The target was the protein component of ribonuclease P, the enzyme that trims the 5′ ends of precursor transfer RNAs. Its site comprised a helical surface, neighbouring loops and the C-terminal tail, and the binder was a nanobody of 116 residues.

Target sequence: MSTQKQQNTPNFKFPTKEKLKSRKLIGELFADGKSVSSYPVKLIYLPCSLQNTPLKVGVSVPKRNFKSAVDRNRIKRLLREGYRLNKHVIFNNIDKDFALLFLYLGKKMPDYAEIEKSVAEVLAKFYKKVNNEERI

Starting nanobody: QLQLVESGGGLVQAGGSMRLSCAASGTSSILEMGWHRQAPGKQRELVAKIFMVLTEYDDSVKGRFTISRDNTKNTVYLQMNSLKVEDTAVYYCAALPRSSSRIVYWGQGTQVTVSS

All structures and effects on binding described here were computed, and none was measured in a laboratory. Residues are numbered sequentially along each chain, not by an antibody scheme.

The nanobody initially used all three binding loops, CDR1 to CDR3. In CDR2, Phe51, Met52, Val53 and Leu54 lay against the target's helices, around Val89 and Ala124. Side chains from every loop surrounded the target's terminal Ile136.

The first mutant, with tyrosine in place of Lys49 in CDR2, had lower predicted affinity than the starting design. Although it lay near the target's like-charged Lys128, the lysine had formed a salt bridge with Glu134, rested against Ile136 and hydrogen-bonded to that residue's backbone. The mutant could not be placed reliably, but losing a positive charge beside the acidic end of the tail was a plausible cause.

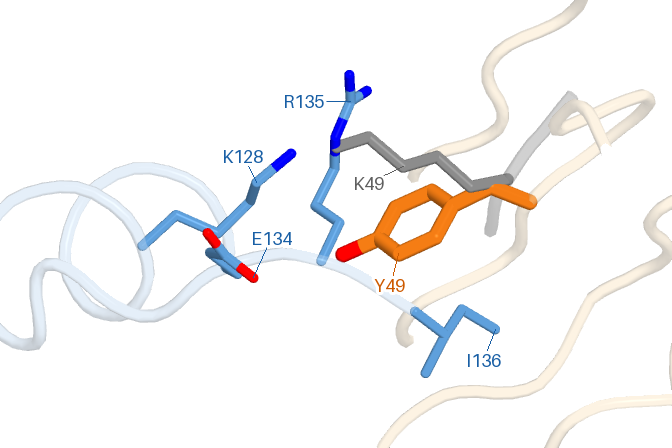
Tyrosine in place of Lys49, with the old side chain gray, the new one orange and target residues Lys128, Glu134, Arg135 and Ile136 blue. These views use one predicted model apiece and draw its polar contacts as dashes; the text follows the consensus of the predictions, so the two can differ.

Alanine in place of Glu32, in CDR1, also lowered predicted affinity, so the starting design remained the running best. The glutamate had paired with target Lys128 and packed against Ile136. Alanine has neither its charge nor its reach, and without a dependable model of the complex it was unclear which mattered.

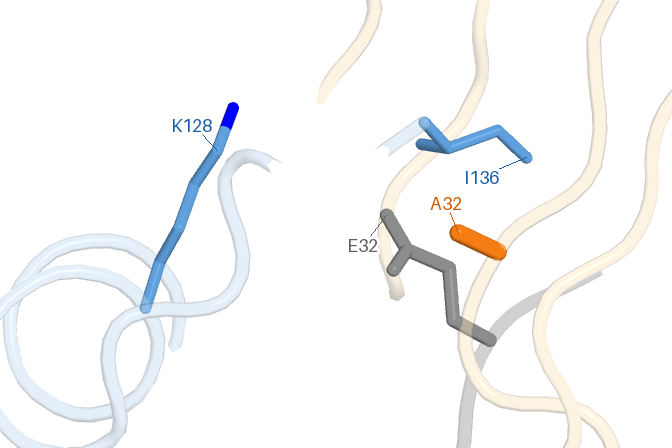
Alanine in place of Glu32, with target Lys128 and Ile136.

With asparagine in place of Arg98 in CDR3, predicted affinity was higher, and this mutant became the running best. The arginine had hydrogen-bonded to the backbone of target His88, whereas the asparagine bonded to Asn93. Binder Leu31 also gained contact with target Val89, and binder Leu96 with Arg135, suggesting that the shorter, neutral side chain let the loops settle closer.

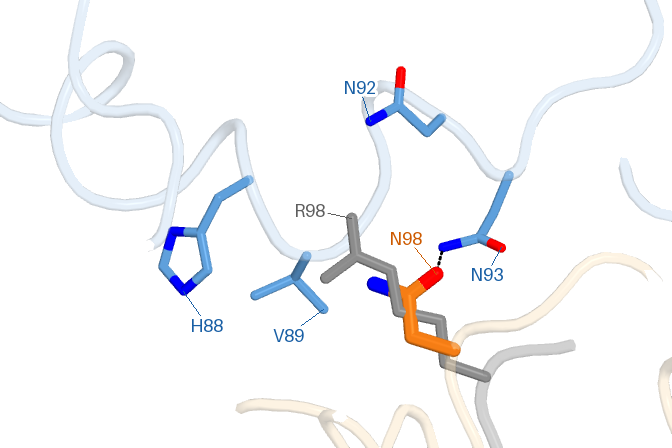
Asparagine in place of Arg98, with target His88, Val89, Asn92 and Asn93.

Isoleucine in place of Met33, together with valine in place of Met52, left predicted affinity about the same, and neither was kept. Position 33 in CDR1 only grazed target Ile136 with either side chain. Valine retained the methionine's contacts with target Val89 and Ala124 but no longer reached Asn86 or Ala120. Among other shifts, binder Glu32 traded its salt bridge for hydrogen bonds to the tail's backbone, so gains may have offset losses.

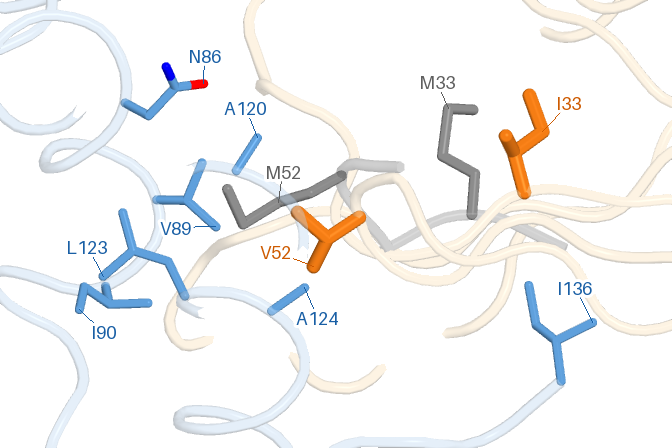
Valine in place of Met52 and isoleucine in place of Met33, with target residues including Val89, Ala124 and Ile136.

Threonine in place of Ser29 and leucine in place of Phe51 together raised predicted affinity, and both were carried forward. In CDR1, the threonine brushed target His88, where serine had made no steady contact. The leucine gave up target Val89 but still lay against Ala124, Tyr127 and Lys128, while binder Ser99 gained a backbone hydrogen bond to Asn93. A smaller hydrophobic side chain apparently sufficed on this helix, although neither substitution could be credited alone.

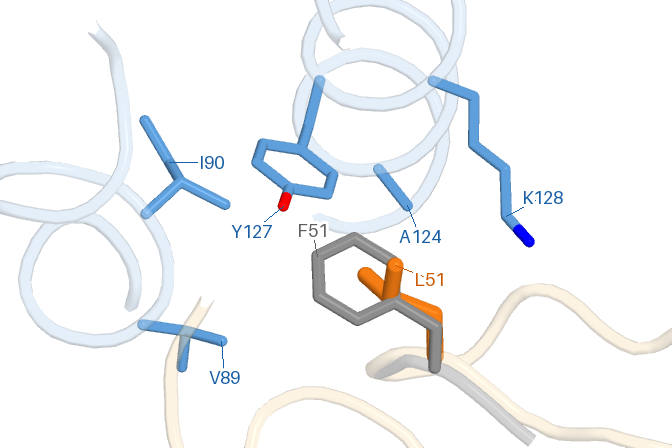
Leucine in place of Phe51, with target Val89, Ile90, Ala124, Tyr127 and Lys128.

A mutant with serine in place of Met33 and isoleucine in place of both Gly34 and Ala94 had far lower predicted affinity and was discarded. All three original residues had bordered target Ile136, the alanine packing directly against it. No reliable binding arrangement emerged. The branched side chains may have crowded the space for the tail or disturbed the nanobody's own core.

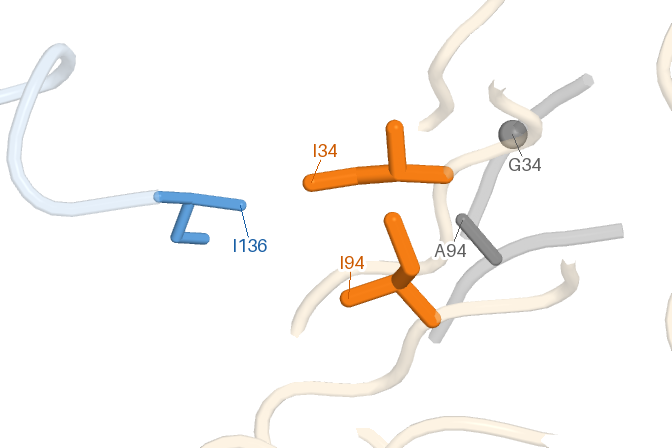
Isoleucine in place of Gly34 and of Ala94, with target Ile136.

Aspartate in place of Ala95, alanine in place of Leu96 and glutamate in place of Ser99, all in CDR3, sent predicted affinity far below that of the running best. The leucine had packed against target Arg135 and Ile136, the serine had hydrogen-bonded with Asn93, and the original alanine had only skimmed Ile136. The new contacts were uncertain, so lost packing and added negative charge both remained possible explanations.

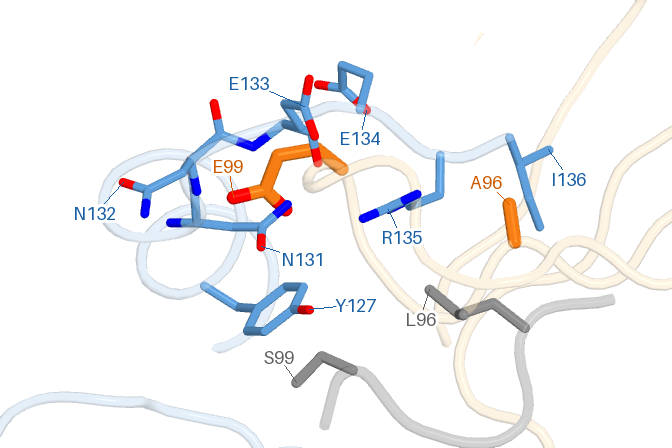
Glutamate in place of Ser99 and alanine in place of Leu96, overlaid on the earlier design's pose, with target Tyr127 and Asn131 through Ile136.

Alanine in place of Val104, in CDR3, made little difference to predicted affinity, and valine was retained. Its packing against target Arg135 and Ile136 dwindled to a light touch with alanine, and binder Leu96 lost contact with Ile136. Binder Asn98 gained a hydrogen bond to the backbone of target Val89, while Ser99 lost its backbone bond to Asn93. Close packing by position 104 thus appeared dispensable.

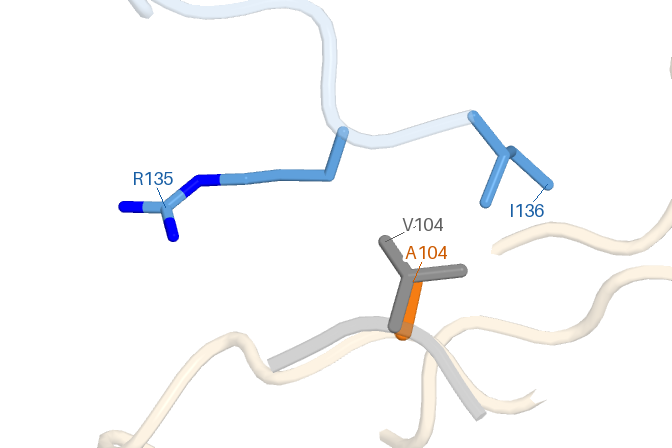
Alanine in place of Val104, with target Arg135 and Ile136.

Isoleucine in place of Val104 gave lower predicted affinity than the running best. It covered the same tail residues as valine, but the salt bridges from binder Glu32 to target Lys128 and from binder Lys49 to target Glu134 disappeared. Since alanine had been tolerated, the extra bulk may have nudged the tail out of position.

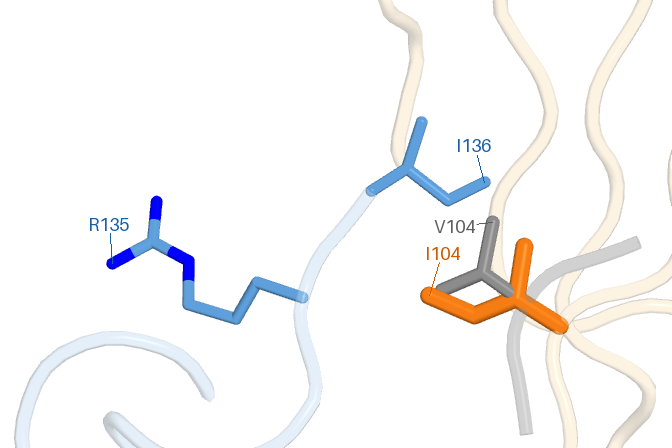
Isoleucine in place of Val104, with target Arg135 and Ile136.

With tryptophan in place of Leu31, leucine in place of Gly34 and glycine in place of Ser99, predicted affinity was far lower, and the running best stood. Leu31 had nestled against target Val89 and Tyr127, Gly34 had bordered Ile136, and Ser99 had bonded with Asn93. The mutant's placement was unresolved. Crowding in CDR1 or a more flexible CDR3 could each have contributed.

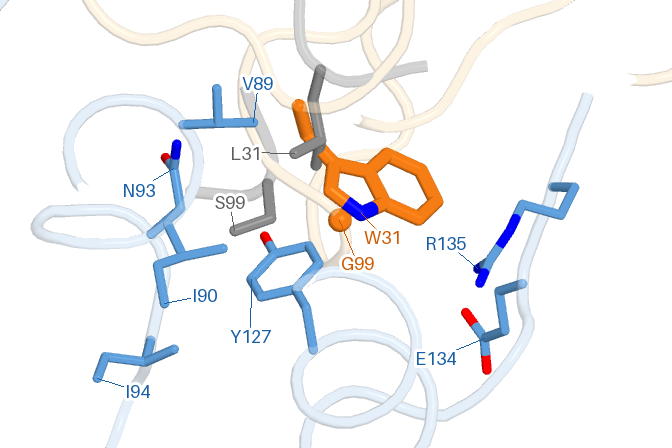
Tryptophan in place of Leu31 and glycine in place of Ser99, with target residues including Val89, Asn93 and Tyr127.

Phenylalanine in place of Ser28, in CDR1, left predicted affinity essentially unchanged and was not adopted. The serine had lacked a steady partner, whereas the ring reached target Asn8. A polar residue at the rim of a site probably offered the ring little hydrophobic surface to bury.

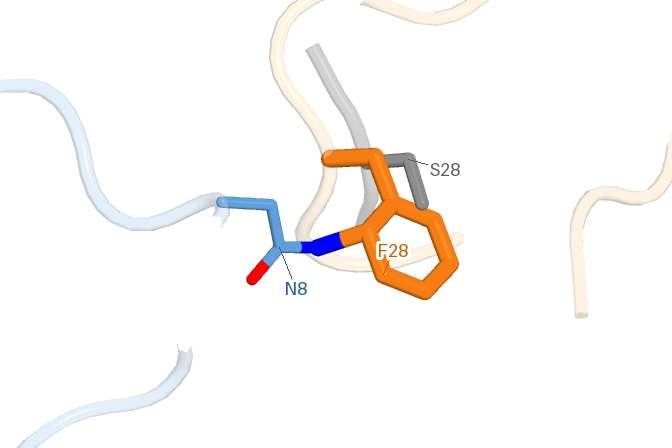
Phenylalanine in place of Ser28, with target Asn8.

Combining methionine in place of Leu96 with threonine in place of Arg102 lowered predicted affinity sharply, and both CDR3 substitutions were dropped. Methionine preserved the packing against target Arg135 and Ile136. Threonine still touched Arg135, and it removed a positive charge that had sat close to that residue. These contacts did not explain the large decline.

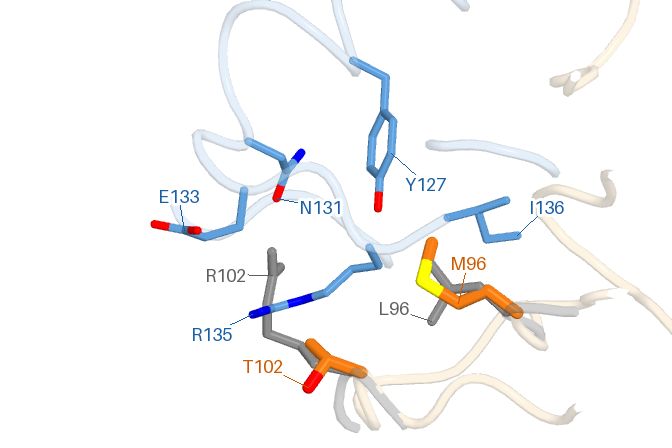
Threonine in place of Arg102 and methionine in place of Leu96, with target residues including Glu133, Arg135 and Ile136.

Arginine in place of Leu51 gave far lower predicted affinity than the running best. The leucine had covered target Ala124, Tyr127 and Lys128, and the arginine's contacts could not be established. Because phenylalanine and leucine had both been accommodated, the likely difficulty was burying a positive charge on a largely nonpolar patch beside a lysine.

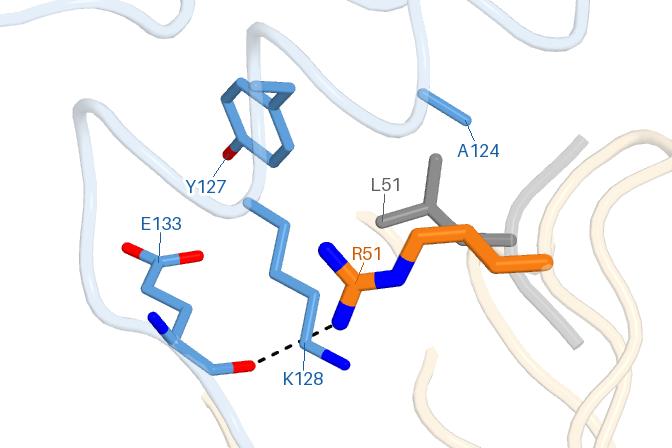
Arginine in place of Leu51, with target Ala124, Tyr127, Lys128 and Glu133.

When valine in place of Met52 was tried alone, predicted affinity was far lower, so methionine stayed. Valine held target Val89 and Ala124 but lost Asn86, Ala120 and Leu123, and binder Glu32 lost its salt bridge. The same substitution had been tolerated earlier, alongside Ile33 and with Phe51 still present. Perhaps methionine's reach mattered more once its neighbour was smaller, although the two backgrounds differed in other ways too.

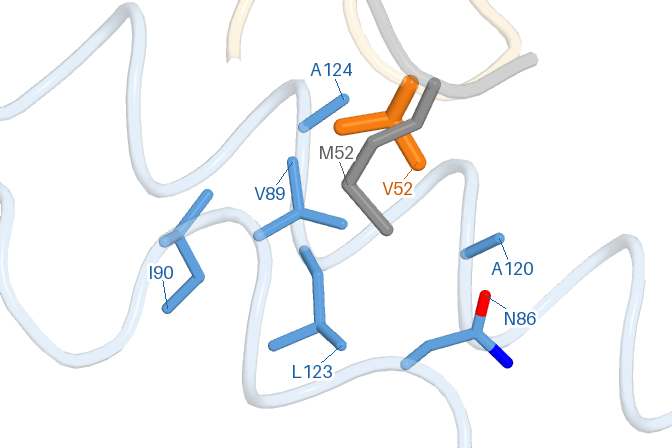
Valine in place of Met52, with target Asn86, Val89, Ile90, Ala120, Leu123 and Ala124.

Phenylalanine in place of Ser28, with proline in place of both Thr55 and Ser100, produced higher predicted affinity and a new running best. The ring only grazed target Asn8. As before, position 55 in CDR2 had no steady contact and position 100 in CDR3 skimmed Asn93. Elsewhere, binder Thr29 settled against target His88 and Val89, and Asn98 gained a backbone hydrogen bond to Asn93, while target Lys128 parted from binder Glu32, Lys49 and Leu51. Phenylalanine alone had changed little, so the prolines may have helped by restricting loop shape, but neither was tested separately.

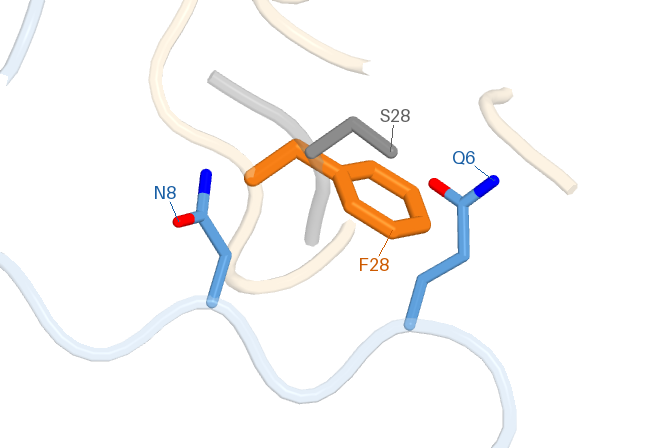
Phenylalanine in place of Ser28, with target Gln6 and Asn8.

This mutant was the best design overall, carrying Phe28, Thr29, Leu51, Pro55, Asn98 and Pro100. Its predicted affinity was far higher than that of the starting nanobody, and its interface was modelled with confidence.

Final sequence: QLQLVESGGGLVQAGGSMRLSCAASGTFTILEMGWHRQAPGKQRELVAKILMVLPEYDDSVKGRFTISRDNTKNTVYLQMNSLKVEDTAVYYCAALPNSPSRIVYWGQGTQVTVSS

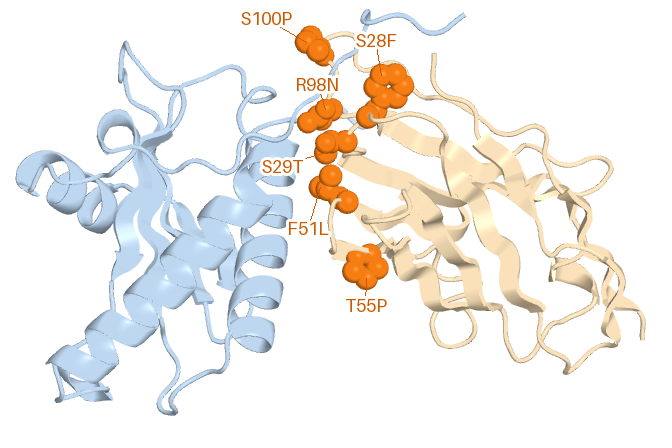
The whole final complex, with the target pale blue, the binder pale orange and side chains that differ from the start as orange spheres.

Taken together, the predictions favored a binder that covered the target's helices with hydrophobic side chains while enclosing its tail. On the helices, binder Leu31, Leu51, Val53, Leu54 and the long Met52 covered the patch around target Val89, Ala124 and Tyr127. At the tail, binder Glu32, Ala94, Leu96 and Val104 surrounded Ile136, and the positive Lys49 and Arg102 met target Glu134, Glu133 and Asp95. A short polar residue at binder position 98 suited the region around target Asn93. Glutamate was preferred to alanine at position 32, although its salt bridge was dispensable, and target Lys128 finally paired with binder Glu56.

The predictions argued against arginine at position 51, tyrosine at 49, a shorter side chain at 52 beside Leu51, and added bulk at 104. They also disfavored combinations that enlarged Gly34 or replaced Leu96, though the share of each substitution in those losses remained unknown.